The target is a bacterial response regulatory domain-containing protein.

Target sequence: MRGNCMSTNQKTVMIIEDETDAAELFGEMMRVNGFRVIKMFSSTPAIPMIAQEKPDVILLDIMMPDISGLEVLRFMQREPELAKIPVIVVSAKSMPSDIKSGLEAGAAVYLTKPVGFQDLKQAVEKVLSNHTA

Starting binder sequence: MRELLRLMVLFMASKDSEEKRRLAEEIERRVEEIAEEDGIDVDDFGFDIEELLRNPDDTAQLELRFKNMVRAYRRANQ

Predicted starting complex, target first:
Amino acid sequence: MRGNCMSTNQKTVMIIEDETDAAELFGEMMRVNGFRVIKMFSSTPAIPMIAQEKPDVILLDIMMPDISGLEVLRFMQREPELAKIPVIVVSAKSMPSDIKSGLEAGAAVYLTKPVGFQDLKQAVEKVLSNHTA
Amino acid sequence: MRELLRLMVLFMASKDSEEKRRLAEEIERRVEEIAEEDGIDVDDFGFDIEELLRNPDDTAQLELRFKNMVRAYRRANQ
């Protein structure tokens, strides 16, 4: 049986977030908007999993206890196939220098916690629109 | 818990005040059901329907409140 047309239209959001409660809520926000969701609770396996799953967009908390999300971003920027994937940073760090660091590391959008449903939805739609345009 | 999480997200996404009131009542009912089924004190969820409906369109605060409810459920089921 050939691939399902619905599967070719469904975008995948990967969530990299060590707070399980936040990951579940963000995940359900994306599911309600029609996305397939992959959740990861640590950054150590992130690069292999991103390369394997090739998500359409990544929601990334840079405050990870094992490997900083900024390090993940920087690695992705050096890998041509991974650099194509837009990354939205979602972080409690809200100082201008934190935001600048995230954007310089390659984040397409930086959102500060707490993040609203509409803000998250709009950010995802924006990066997916820019990616395909 | 999946149904409660779905109701939370639908509440956050809705733009209709009457729909939000109905969803808040469904959330309250589902919280009470989970508390009874799992032997959890309903007050441990931190759900307050009046606070929820007082600022029903403050989506950033709603995300925080619902995240805390998810956390409370997970802690109670450890």

All structures and effects described here are predictions of a structural model, plausible but untested by experiment.

The first round changes the binder's fourth helix: F to M at position 66 and R to V at position 74. F66 rests against the target's L25, and R74 against its T20. Predicted binding is weaker, so the starting design remains the current lead. The model cannot place the variant reliably, and neither mutation can be singled out.

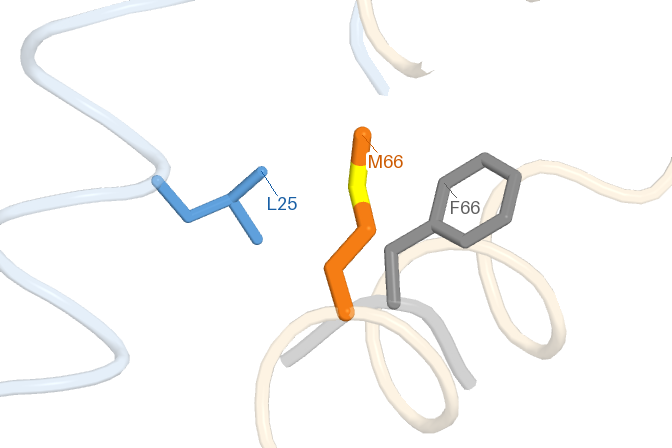
F to M at position 66 near target L25, with the old side chain gray, the new one orange and target residues blue. Throughout, dashed lines are the polar contacts of just the one model drawn; a bond that most other predictions lack is treated as absent in the text.

Round two makes L to Y at position 5 and K to T at position 67. L5, in the first helix, lies against target E24, L25 and E28; K67 forms a salt bridge with target E19 and touches D21 and A22. The pair is computed to be unfavorable, with no dependable binding arrangement. Threonine cannot supply lysine's charge or reach, which may contribute.

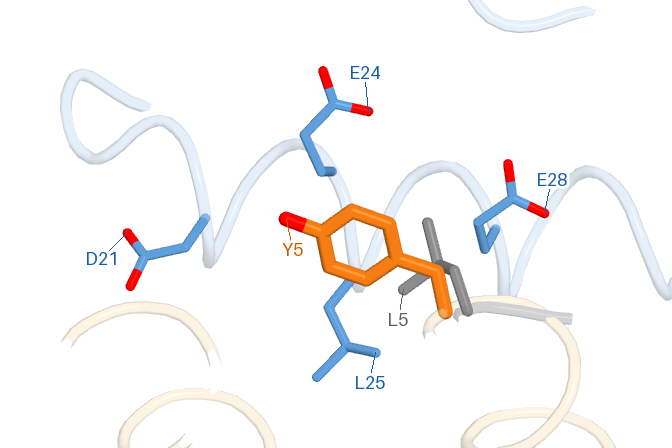
L to Y at position 5, with target D21, E24, L25 and E28.

Round three combines L to F at position 5, beside target E24, L25 and E28, with L to H at position 64, which has no stable target contact. The variant comes out behind in the prediction. Its placement is uncertain, though an aromatic ring may fit poorly where leucine sat, or histidine may disturb the binder's own packing.

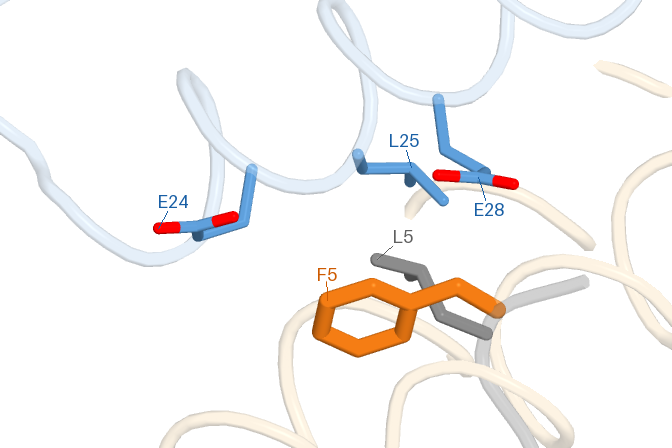
L to F at position 5, overlaid on the earlier pose, with target E24, L25 and E28.

Next come L to F at position 10 and A to I at position 60. L10 grazes target V32, while A60 sits against P114 in a target loop. This design is less likely to bind, by the model, and finds no well-defined position. Both side chains grow, so crowding is one possible cause.

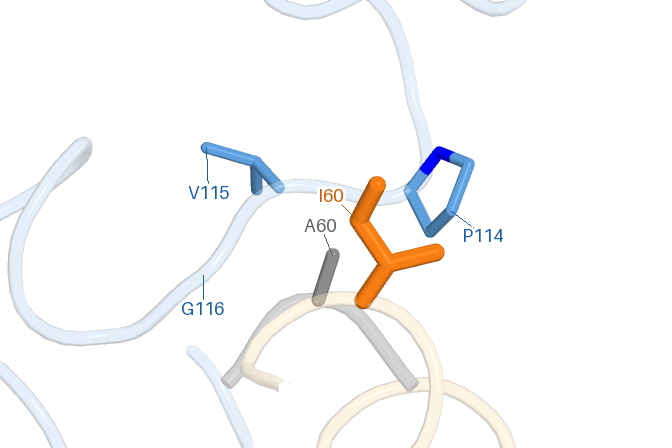
A to I at position 60, overlaid on the earlier pose, with target P114, V115 and G116.

Round five tries E to R at position 63 and K to Y at position 67. E63 touches target L25, and K67 pairs with target E19. The combination is predicted to be harmful, and no reliable complex emerges. As in round two, removing a positive charge beside the target's acidic E19 and D21 may be costly.

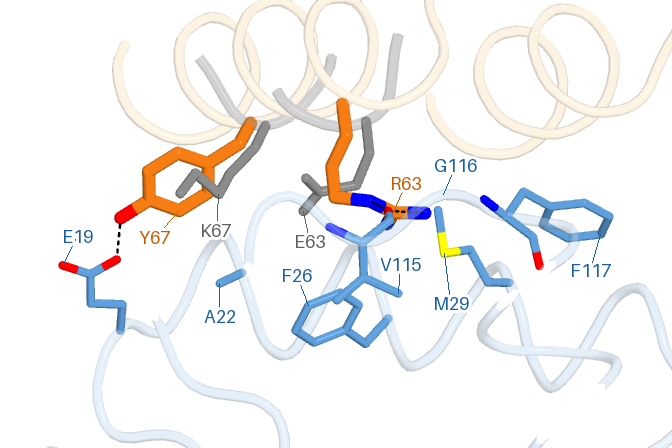
E to R at position 63 and K to Y at position 67, with target E19, A22, F26, M29 and V115 to F117.

Round six introduces D to E at position 41 and E to N at position 63. D41 lies in a binder loop with no lasting target contact, and E63 leans on target L25. Predicted binding is much stronger, and both mutations pass into the current lead. N63 packs against target P114 and hydrogen bonds to the backbone of V115, while binder T59 now touches both. Unlike a carboxylate, an amide can donate a hydrogen bond, and it costs less to bury near nonpolar groups. Since E41 still makes no steady contact, this is an attractive explanation, although neither mutation is tested alone.

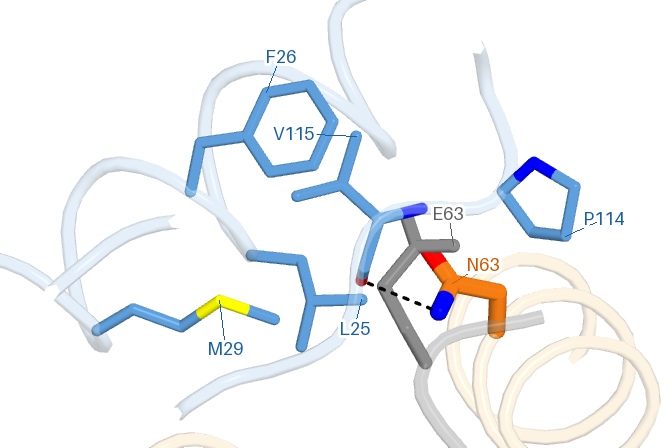
E to N at position 63, with target L25, F26, M29, P114 and V115.

Round seven makes R to V at position 6 and R to F at position 74. In the current lead, R6 brushes target E28 and V32, while R74 has a hydrogen bond to target T20 and a salt bridge with E24. The variant falls far behind in the prediction and cannot be placed with confidence. Phenylalanine's side chain can form neither polar link, which may be part of the reason.

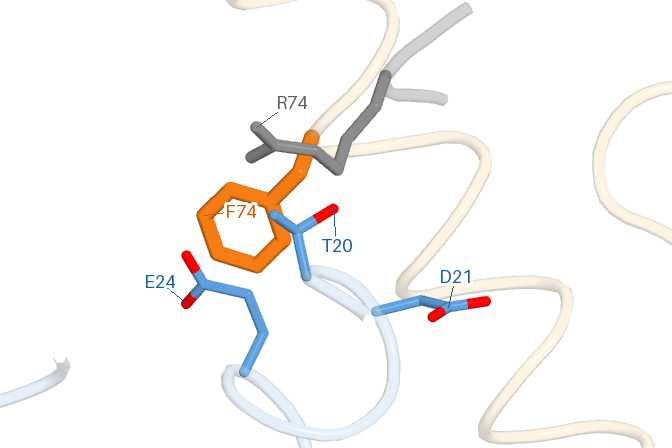
R to F at position 74, overlaid on the earlier pose, with target T20, D21 and E24.

Round eight replaces the same arginines, one near target E28 and V32, the other bonded to T20 and E24: R to Y at position 6 and R to K at position 74. The change is computed to be strongly unfavorable. Yet Y6 packs against target V32, and K74 keeps both the hydrogen bond and the salt bridge. The contacts do not explain this result.

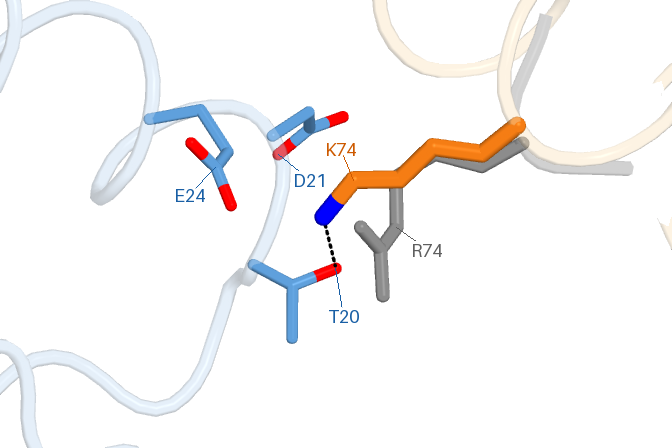
R to K at position 74, with target T20, D21 and E24.

Round nine pairs L to H at position 5 with T to Y at position 59. L5 contacts target E24, L25 and E28, and T59 meets target P114 and V115. Predicted binding is much weaker, with no trustworthy pose. Tyrosine may be too large for the space beside the loop, and histidine is a more polar substitute for leucine.

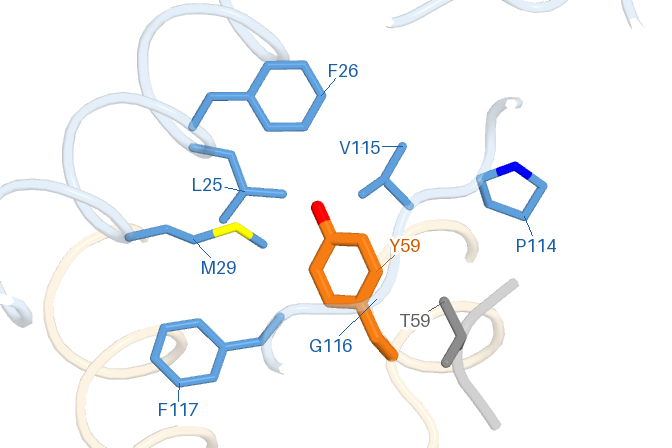
T to Y at position 59, with target L25, F26, M29 and P114 to F117.

In round ten the mutations are V to M at position 9 and R to Y at position 74. V9 nestles among target E28, M29, V32 and F117, while R74 engages target T20 and E24. By the model, this variant is far less likely to bind, and its geometry is unresolved. Methionine may overfill a site suited to compact valine, although the tyrosine could equally be responsible.

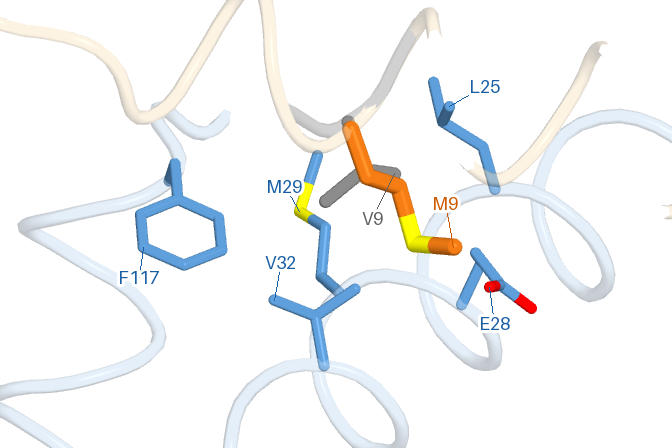
V to M at position 9, overlaid on the earlier pose, with target L25, E28, M29, V32 and F117.

Round eleven makes R to M at position 2 and R to S at position 74. R2 forms a salt bridge with target E28 and touches R31, close to the like charges of both R31 and K39; R74 links to target T20 and E24. Together the mutations are predicted to be very harmful. The binder docks differently, with M2 against target D21 and L25 and S74 lacking a steady partner. The two lost salt bridges may have helped to orient it.

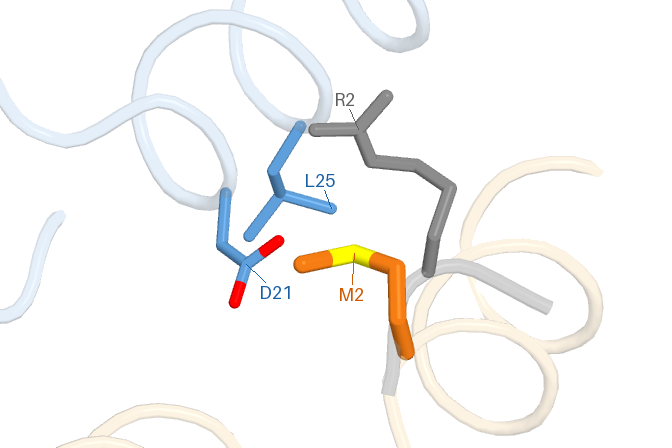
R to M at position 2, with the old binder overlaid on the new pose beside target D21 and L25.

Round twelve tests E to Q at position 26 and N to Q at position 63. Binder E26, in the second helix, makes no consistent target contact; N63 touches target P114 and bonds to the V115 backbone. The design comes out far behind in the prediction. Q26 stays out of contact, and Q63 retains P114 but loses the hydrogen bond, while binder T59 parts from V115. Glutamine carries the same amide one methylene farther out, which suggests that reach matters here as well as chemistry.

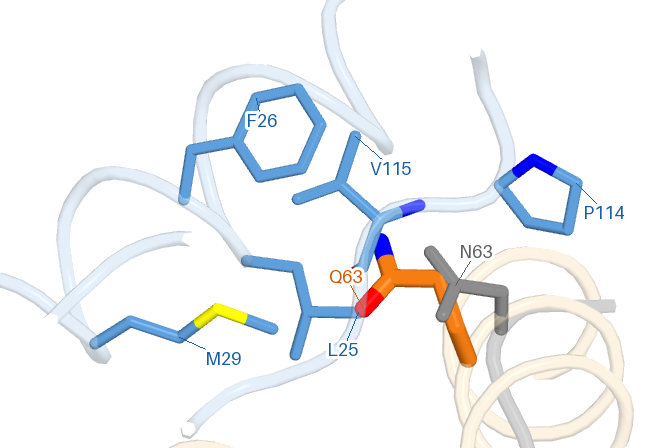
N to Q at position 63, with target L25, F26, M29, P114 and V115.

Round thirteen brings T to I at position 59 and N to Y at position 63, replacing two residues that engage target P114 and V115. Predicted binding is far weaker. The binder shifts, leaving I59 without a stable contact and Y63 just skimming target E24. Binder L10 and M12 gain contacts with target V32 and F117, but binder F66 loses L25, K67 loses E19 and A22, and K15 approaches the target's similarly charged K121. Losing the grip on the loop probably unsettles the rest of the fourth helix.

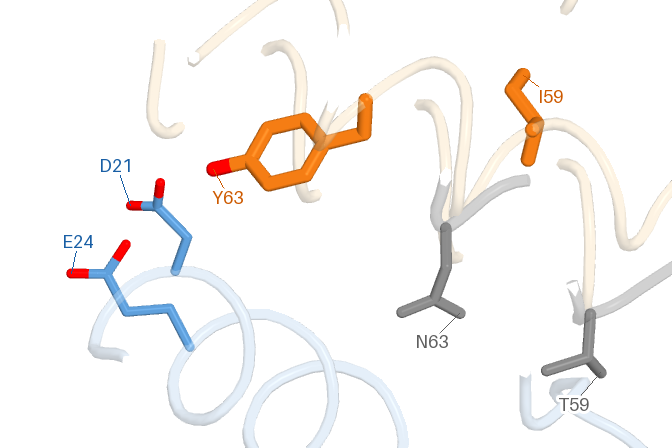
N to Y at position 63 and T to I at position 59, with the old binder overlaid on the new pose beside target D21 and E24.

Round fourteen makes T to P at position 59 and R to Q at position 74. T59 lies against target P114 and V115, and R74 bonds to target T20 and E24. The pair is computed to be favorable and joins the current lead. P59 now rests on target G116, while Q74 keeps the T20 hydrogen bond without the salt bridge, so that bridge appears dispensable here. Binder A13 gains a backbone hydrogen bond to target Q118, binder N63 and F66 add contacts with L25 and E24 respectively, and binder L5 loses its packing. A subtle reseating may underlie the gain, but the credit cannot be divided between the mutations.

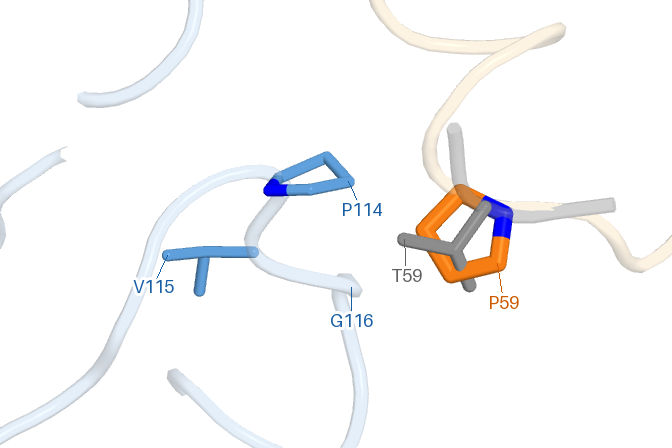
T to P at position 59, with target P114, V115 and G116.

Round fifteen combines A to G at position 60 with F to T at position 66. A60 touches target P114, and F66 spreads across target E24, L25 and E28. The model finds this variant much less likely to bind. G60 scarcely reaches P114, and T66 retains only L25. Binder L5 regains E24 and E28, and N63 regains P114, but binder K15 loses target Q118. The smaller side chains probably leave the interface underfilled, and glycine may also loosen the helix.

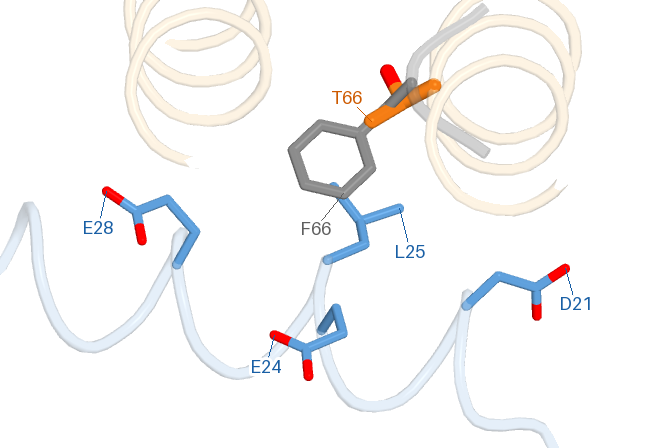
F to T at position 66, with target D21, E24, L25 and E28.

Round sixteen makes L to F at position 10 and R to A at position 71. L10 now packs against target V32, and R71 forms a salt bridge with target D21. The change is predicted to be very harmful, leaving no credible pose. Alanine cannot maintain the ion pair, and phenylalanine at position 10, also present in round four, may be too bulky.

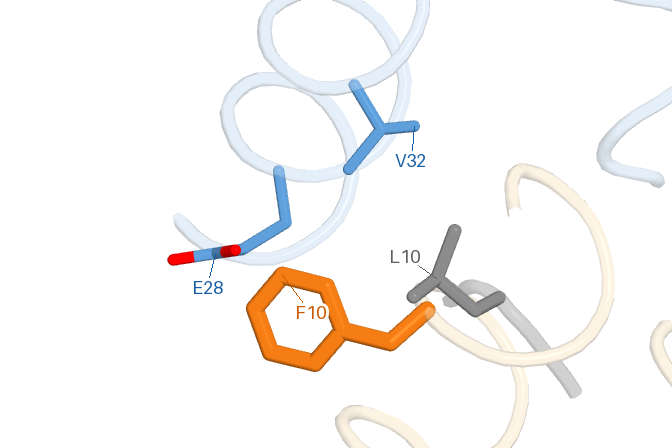
L to F at position 10, with target E28 and V32.

The best design overall is that of round fourteen, with a confidently modelled interface and much stronger predicted binding than the start. It carries D to E at position 41, T to P at position 59, E to N at position 63 and R to Q at position 74.

Final binder sequence: MRELLRLMVLFMASKDSEEKRRLAEEIERRVEEIAEEDGIEVDDFGFDIEELLRNPDDPAQLNLRFKNMVRAYQRANQ

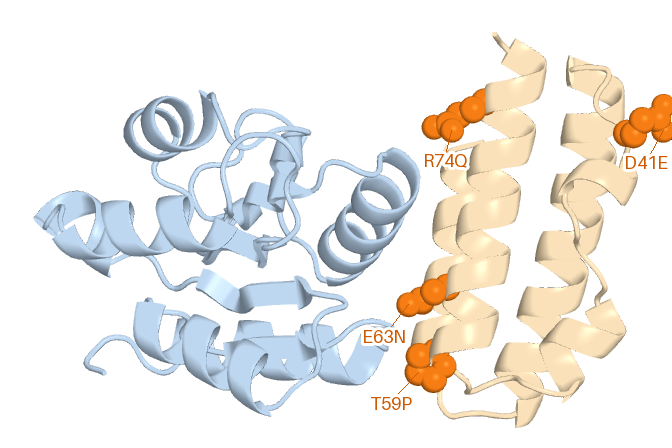
The final complex, with the target pale blue, the binder pale orange and side chains that differ from the start as orange spheres.

The predictions favor a binder with a nonpolar center and well-placed polar groups around it, though paired mutations make each single preference an inference. On the first helix, V9, L10, M12 and A13 cover the target's L25, M29, V32 and F117, and enlarging position 9 or 10 appears unwelcome. On the fourth, compact P59 and A60 suit the target's P114 to G116 loop, the short amide of N63 bonds to its backbone, and the broad ring of F66 covers target L25 and its neighbors. Farther along, binder K67, V70 and R71 meet the acidic patch around target D21, where positive charge at 67 and 71 seems preferred, while neutral Q74 suffices to bond with target T20. Designs fare worse in the model when they crowd the loop, put a long side chain at 63, shrink 60 and 66 together, or remove the charges facing that acidic patch.